Substitutions in a minibinder against a SiaC family protein

The target is a SiaC family regulatory phosphoprotein domain-containing protein from Bacteroidota.

Target sequence: MEKLIIQPTHLTPEIKFSPDENIFTISGMSAPEDVRALYYPVIEWMNKFHEEALNGNFKVFNENNPLIFKIDLNYFNSASAKFLFDILLGLKKVADTGIPSIIEWYYEEDDIDMKEAGEDIAELVEMELKYIIKPSQT

Starting binder sequence: MSARERRRKLIEFLIRLIMRQLERGVREARRTGDPEEAEEIYKYYVERALTDLRDLIRFIEEEAQ

Modelled complex:
Amino acid sequence: MEKLIIQPTHLTPEIKFSPDENIFTISGMSAPEDVRALYYPVIEWMNKFHEEALNGNFKVFNENNPLIFKIDLNYFNSASAKFLFDILLGLKKVADTGIPSIIEWYYEEDDIDMKEAGEDIAELVEMELKYIIKPSQT
Amino acid sequence: MSARERRRKLIEFLIRLIMRQLERGVREARRTGDPEEAEEIYKYYVERALTDLRDLIRFIEEEAQ
């Protein structure tokens, strides 16, 4: 399956999904001028990833080598949050095919809003997230 | 939870995020000592909230996923 690589800008995140490398990251900042242009390709990639998982691909992921999905955003707007919700629902479908998955939600130590956003999204998708503290830059 | 209930909770969550962004704009504007900079900060956050509200209306008008 082809990798998904989206280069960051000052208003959009880096997105790198590479199953062969066990790299699944969304990082940086997300306030795109056209949220659908950024995220529709990501959703399409996730749909294909789910189809490949249903076909029995990605057996490399197991309890000793789980899929690790990292959300490492220092900011995201409401429109981006809707698409993060869709991406996580897509990942839940992949996990339901039998792929062990860990979802890491990064937040700076003093960014209570980011931590709460992760907790809210987790409740909405009915998934557990692993919360990873980053040192704050003051 | 049902799909309808999840959609409703998602919409409320997105509204709350817009509210948090506006509150952040107020906090940032209050920290500056320059009135002209404060007004630029208010304008920035209000304009972004308008964009987010338009996108939210569009999501609401789309059929359930």

All structures and binding changes here come from a model's predictions for each variant, and none is measured.

Problem: What happens when L14K replaces a leucine in the binder's first helix with lysine?

Solution: Predicted affinity rises. L14 rests against target A81 and K82 and hydrogen bonds to S78 through its backbone. K14 lies along S78 and hydrogen bonds to both its side chain and its backbone, which suggests that a long, polar donor suits this spot. Binder L10 gains contact with target K82, and binder F13 with target F76 and A117. Binder M1 and R6 let go of target E126, and R6 also loses its hydrogen bond to the target's L124 backbone. L14K is carried forward as the best design so far.

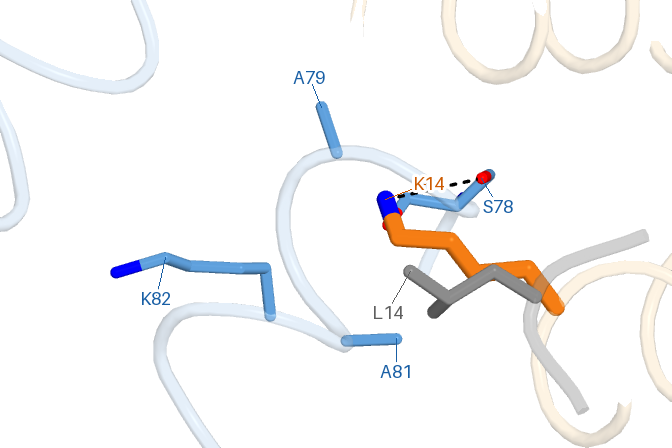
L14K is shown with target S78, A79, A81 and K82, with the old side chain in gray, the new one in orange and target residues in blue. Only one of the repeated predictions is pictured each time, with dashes for its possible hydrogen bonds; some don't hold up in repeat predictions, and the text doesn't count them.

Problem: How does the design respond to R16K, which swaps one positive side chain for another in the first helix?

Solution: The variant is a poorer predicted binder. R16 forms a salt bridge with target D120, which the lysine hardly reaches. Binder R24 also loses its bridge to target D113, and binder D55 its hydrogen bond to target S78, although binder K14 gains contact with target K82. With several contacts shifting, the decline cannot be pinned on the D120 bridge. R16 stays.

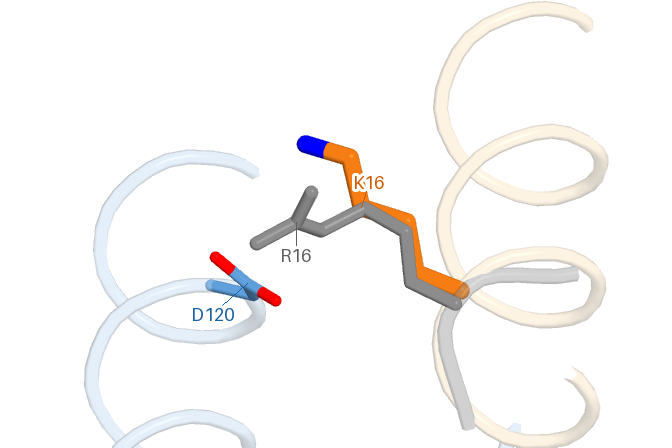
R16K is shown beside target D120.

Problem: What does R20G do in the middle of the first helix?

Solution: Predicted affinity falls sharply. R20 lies against target D113 and E116 and forms salt bridges with E116 and D120, whereas glycine only grazes D113. Binder L10 also parts from target K82, and binder D55 loses its hydrogen bond to target S78. This acidic stretch of target helix probably favors a long, positive partner, and glycine may also loosen the binder's helix. The substitution is dropped.

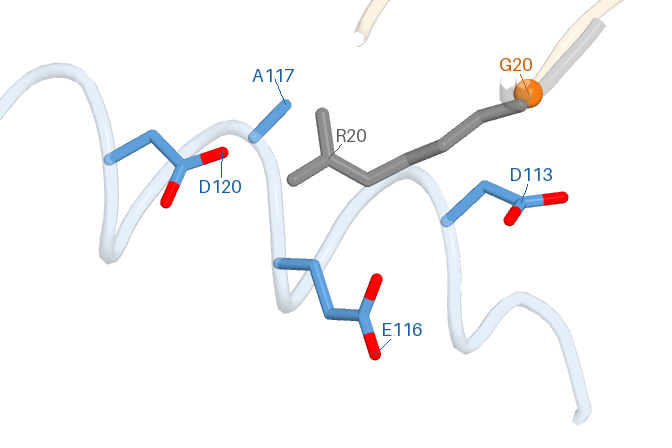
R20G is shown with target D113, E116, A117 and D120.

Problem: One helical turn further along, what is the effect of R24Q?

Solution: It is predicted to impair binding. R24 forms salt bridges with target D111, in a loop, and D113, in the adjoining helix. Glutamine keeps only a faint contact with D113, and binder F13 loses touch with target A117. A neutral amide seems a weak replacement for a positive charge beside these carboxylates, so R24 remains.

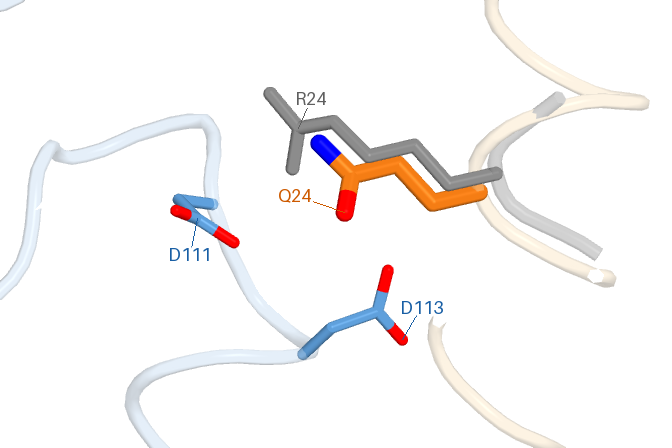
R24Q is shown with target D111 and D113.

Problem: How does L10F, which adds an aromatic ring to the first helix, fare?

Solution: Predicted affinity is much lower. Leucine and phenylalanine both sit against target K82, F85 and L124. Elsewhere, binder R6 regains its hydrogen bond to the target's L124 backbone, while binder D55 loses its bond to target S78. These contacts do not explain so large a drop, though the ring may be too bulky for the site. L10 is retained.

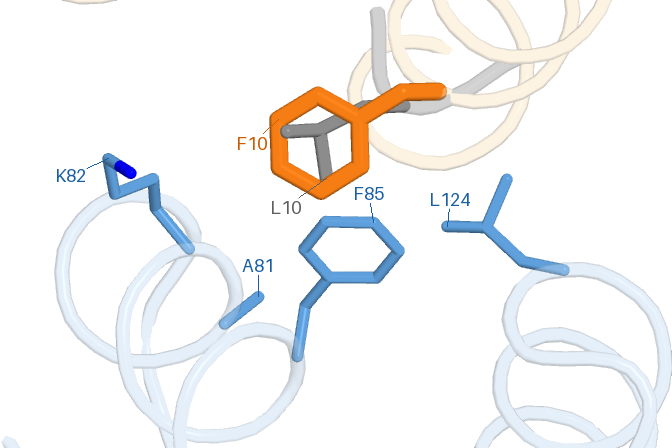
L10F is shown among target A81, K82, F85 and L124.

Problem: In the binder's second helix, what follows from D52T?

Solution: This is a far poorer predicted binder. D52 nestles against target S78 and hydrogen bonds to its backbone, but threonine scarcely meets it. Binder K14 fits less closely against S78, and binder Q21 leaves target Y75. Binder K9 gains contacts with target F85 and L124, while binder E5 comes near the like-charged target E126. Aspartate often accepts backbone hydrogen bonds at the start of a helix, a plausible role at S78 that threonine does not fill. D52 stays.

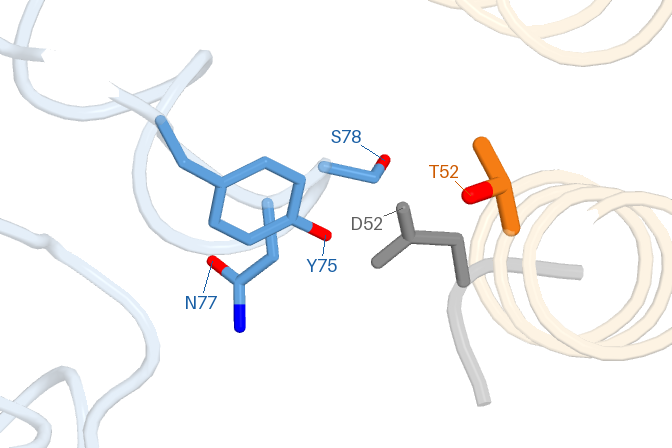
D52T is shown with target Y75, N77 and S78.

Problem: What comes of E62D, which shortens an acidic side chain in the binder's terminal loop?

Solution: Predicted affinity is about the same. E62 forms a salt bridge with target R36, and the shorter aspartate makes only glancing contact. The bridge appears to contribute little, perhaps because it lies at a flexible end of the binder. The best design so far keeps E62.

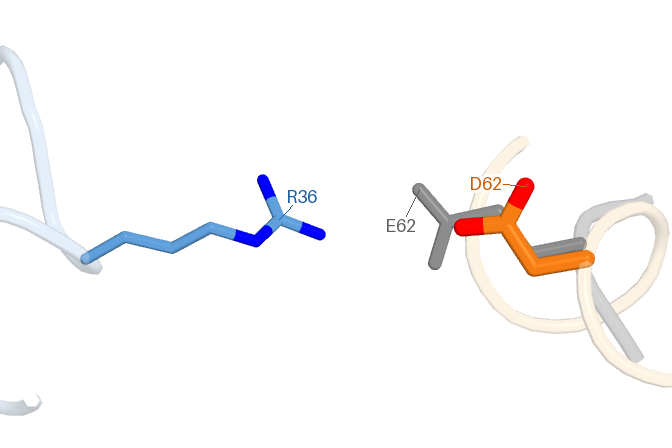
E62D is shown beside target R36.

Problem: How does F59L, late in the second helix, change the prediction?

Solution: Predicted affinity falls steeply. F59 leans on target K82, while leucine finds no lasting contact with the target. Binder K14 loses its close fit and side-chain hydrogen bond with target S78, binder R24 loses its bridge to target D113, and binder R6 approaches the like-charged K82. The broad ring probably covers the hydrocarbon part of that lysine in a way leucine cannot. F59 is kept.

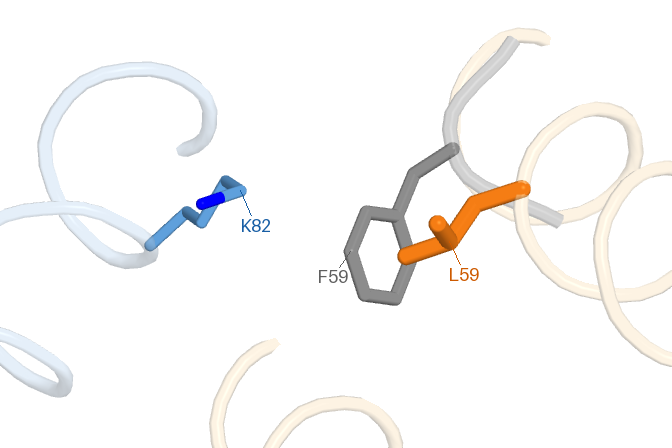
F59L is shown next to target K82.

Problem: What happens when R48N puts a short amide in the second helix?

Solution: The substitution is predicted to impair binding. R48 lies against target Y75, which asparagine only brushes, and the bridge from binder R24 to target D113 disappears. Arginine can lay its long chain and flat, charged end against an aromatic ring, and asparagine likely lacks the reach. R48N is set aside.

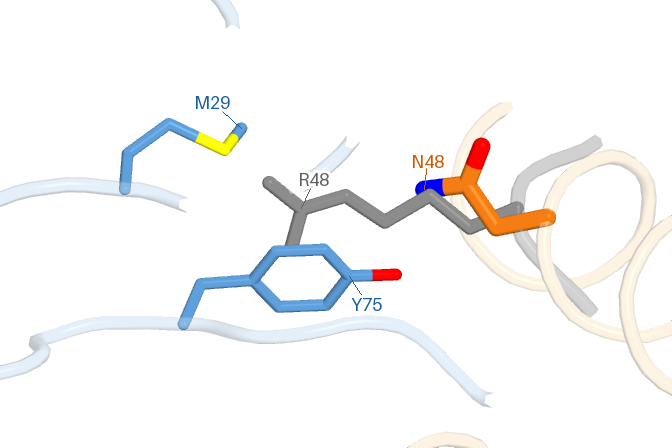
R48N is shown with target M29 and Y75.

Problem: What is the result of L17I, an exchange of isomers in the first helix?

Solution: Predicted affinity is lower. L17 contacts target F76, and isoleucine touches N77 and S78 as well. Binder I18 and K14 gain contact with target S78 and K82, respectively. However, binder K14 loses its hydrogen bond to the S78 side chain, binder D52 its bond to the S78 backbone, and binder R24 its bridge to target D113. Branching nearer the backbone may disturb these polar contacts more than the added packing can repay. L17 remains.

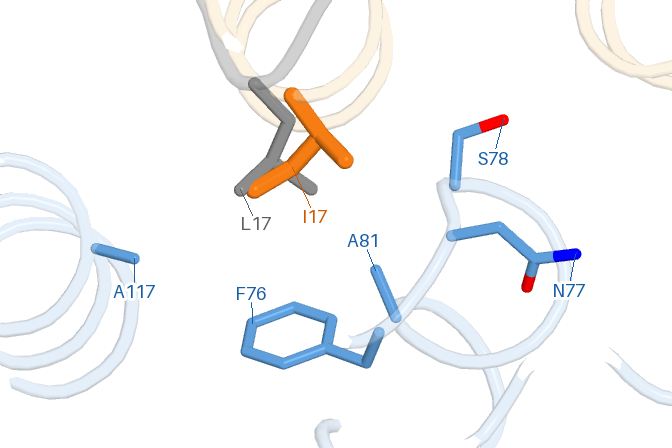
L17I is shown among target F76, N77, S78, A81 and A117.

Problem: How does the design fare with F13W, which enlarges a ring in the first helix?

Solution: It becomes a poorer predicted binder. F13 sits in a largely hydrophobic pocket formed by target F76, A81, A117, D120, I121 and L124. Tryptophan keeps most of these neighbors, adds F85 and trades packing against A117 for a hydrogen bond to its backbone. Binder K14 meanwhile loses its close fit against target S78, so the larger ring may nudge the helix out of position. F13 stays.

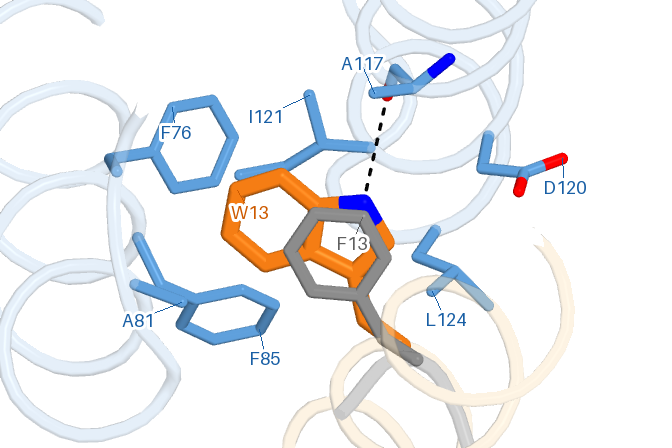
F13W is shown with target F76, A81, F85, A117, D120, I121 and L124.

Problem: Toward the end of the first helix, what does R27Y do?

Solution: It is predicted to impair binding severely. R27 forms a salt bridge with target D113, whereas tyrosine rests against target D110 and hydrogen bonds to it. Binder R24 also loses its bridge to D113, and the negative binder E23 ends up near that aspartate. Replacing attraction with repulsion around D113 likely outweighs the new bond. The design keeps R27.

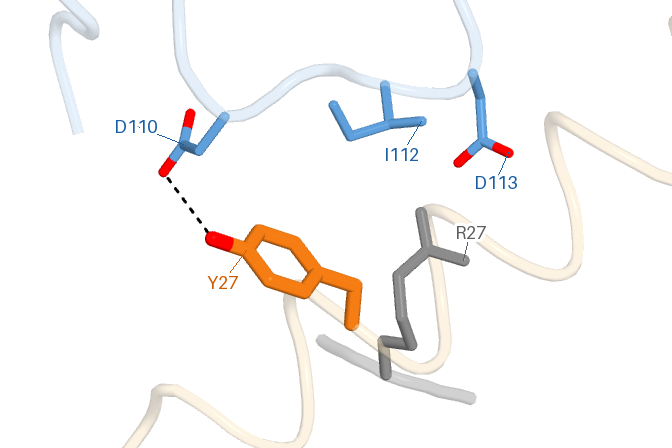
R27Y is shown with target D110, I112 and D113.

Problem: What happens when R16G removes a side chain from the first helix altogether?

Solution: Predicted affinity is essentially unchanged. The salt bridge to target D120 vanishes, and glycine makes no stable contact in its place. That bridge therefore seems dispensable, and the decline with R16K may have more to do with the contacts lost elsewhere in that step. R16G is not carried forward.

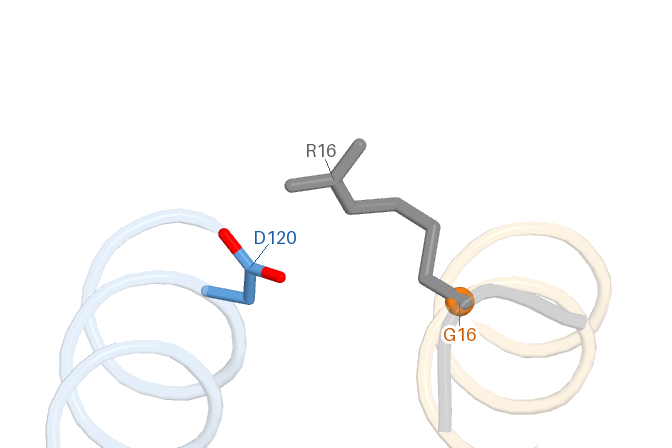
R16G is shown beside target D120.

Problem: What is the effect of R48A, which leaves just a methyl group at this position in the second helix?

Solution: Predicted affinity is far lower. The arginine's contact with target Y75 is gone, and alanine has no consistent partner. Binder R24 loses its bridge to target D113, and binder D55 its hydrogen bond to target S78. Alanine costs more than asparagine does, which fits the idea that reaching Y75 matters. R48 is retained.

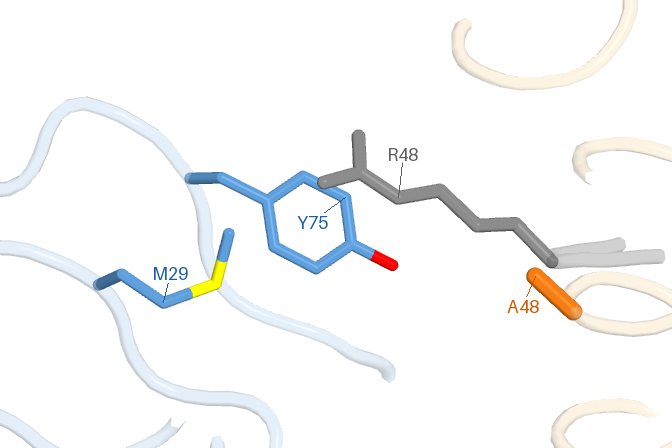
R48A is shown with target M29 and Y75.

Problem: How does R24T, which brings a small hydroxyl side chain into the first helix, turn out?

Solution: Predicted affinity falls. Threonine hydrogen bonds to target D113, but the arginine's salt bridges to D111 and D113 are lost, and binder K14 sits less snugly against target S78. Together with R24Q, this step suggests that polarity alone cannot replace arginine's charge and reach. R24 stays.

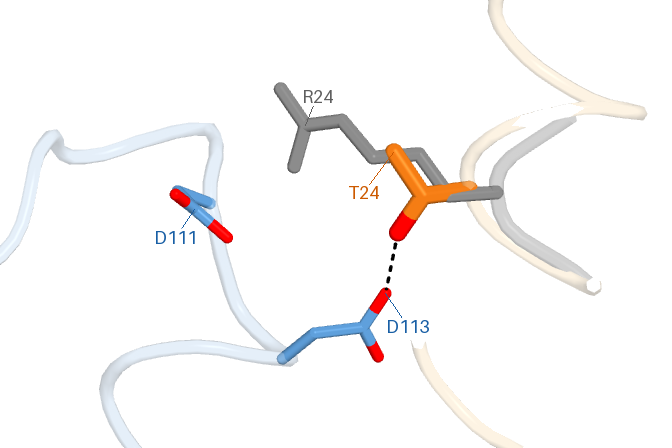
R24T is shown with target D111 and D113.

Problem: Near the start of the first helix, what comes of R6M?

Solution: The variant is a better predicted binder. Both arginine and methionine rest against target F85, so the contacts alone do not explain the gain. A flexible, uncharged side chain may suit the hydrophobic surface around target F85, L89 and L124 better. R6M joins L14K in the best design so far.

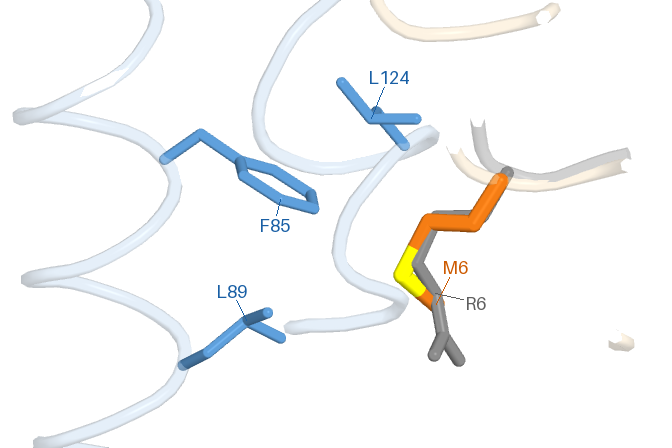
R6M is shown with target F85, L89 and L124.

Problem: With M6 now in the binder, what does R20G do?

Solution: It is again predicted to impair binding, though less heavily than before. Here R20 lies against target D113, E116 and A117 and forms a salt bridge with D120, while glycine only skims D113. Binder R24 loses its bridge to D113, and binder E23 comes close to that like charge. Both steps point to R20 as an important partner for the acidic helix, and it is kept.

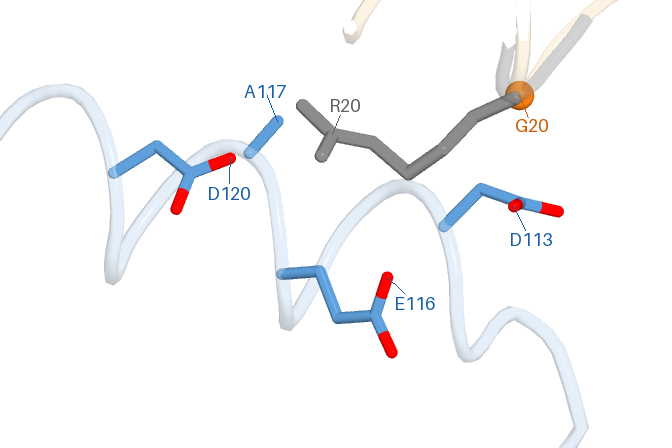
R20G is shown among target D113, E116, A117 and D120.

The best design overall carries R6M and L14K. It is a far better predicted binder than the starting design, and its interface is modelled with confidence.

Final sequence: MSAREMRRKLIEFKIRLIMRQLERGVREARRTGDPEEAEEIYKYYVERALTDLRDLIRFIEEEAQ

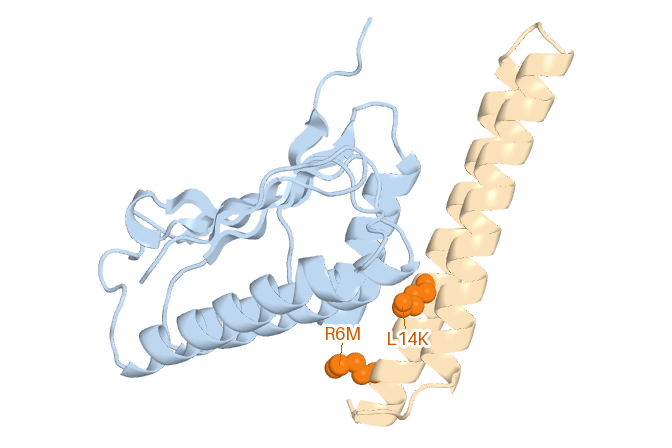
The final complex is shown with the target in pale blue, the binder in pale orange and the side chains changed by R6M and L14K as orange spheres.

The predictions favor hydrophobic side chains of well-matched size along the binder's first helix: F13 in the pocket by target F76, I121 and L124, L17 against target F76, and L10 and M6 against target F85. Around target S78 they favor hydrogen bonding from binder K14 and D52. Facing the acidic stretch from target D111 to D120, they favor arginine at binder positions 20, 24 and 27. On the second helix, they prefer the long R48 against target Y75 and the aromatic F59 against target K82.

The salt bridges from binder R16 and E62 appear to matter little, although lysine at 16 lowers predicted affinity. The predictions argue against larger rings at binder positions 10 and 13, isoleucine at 17, threonine at 52, smaller side chains at 48 and 59, and neutral replacements at 20, 24 and 27. They favor preserving the hydrogen bonds at target S78 and the charge pairing at target D113 over adding new contacts at their expense.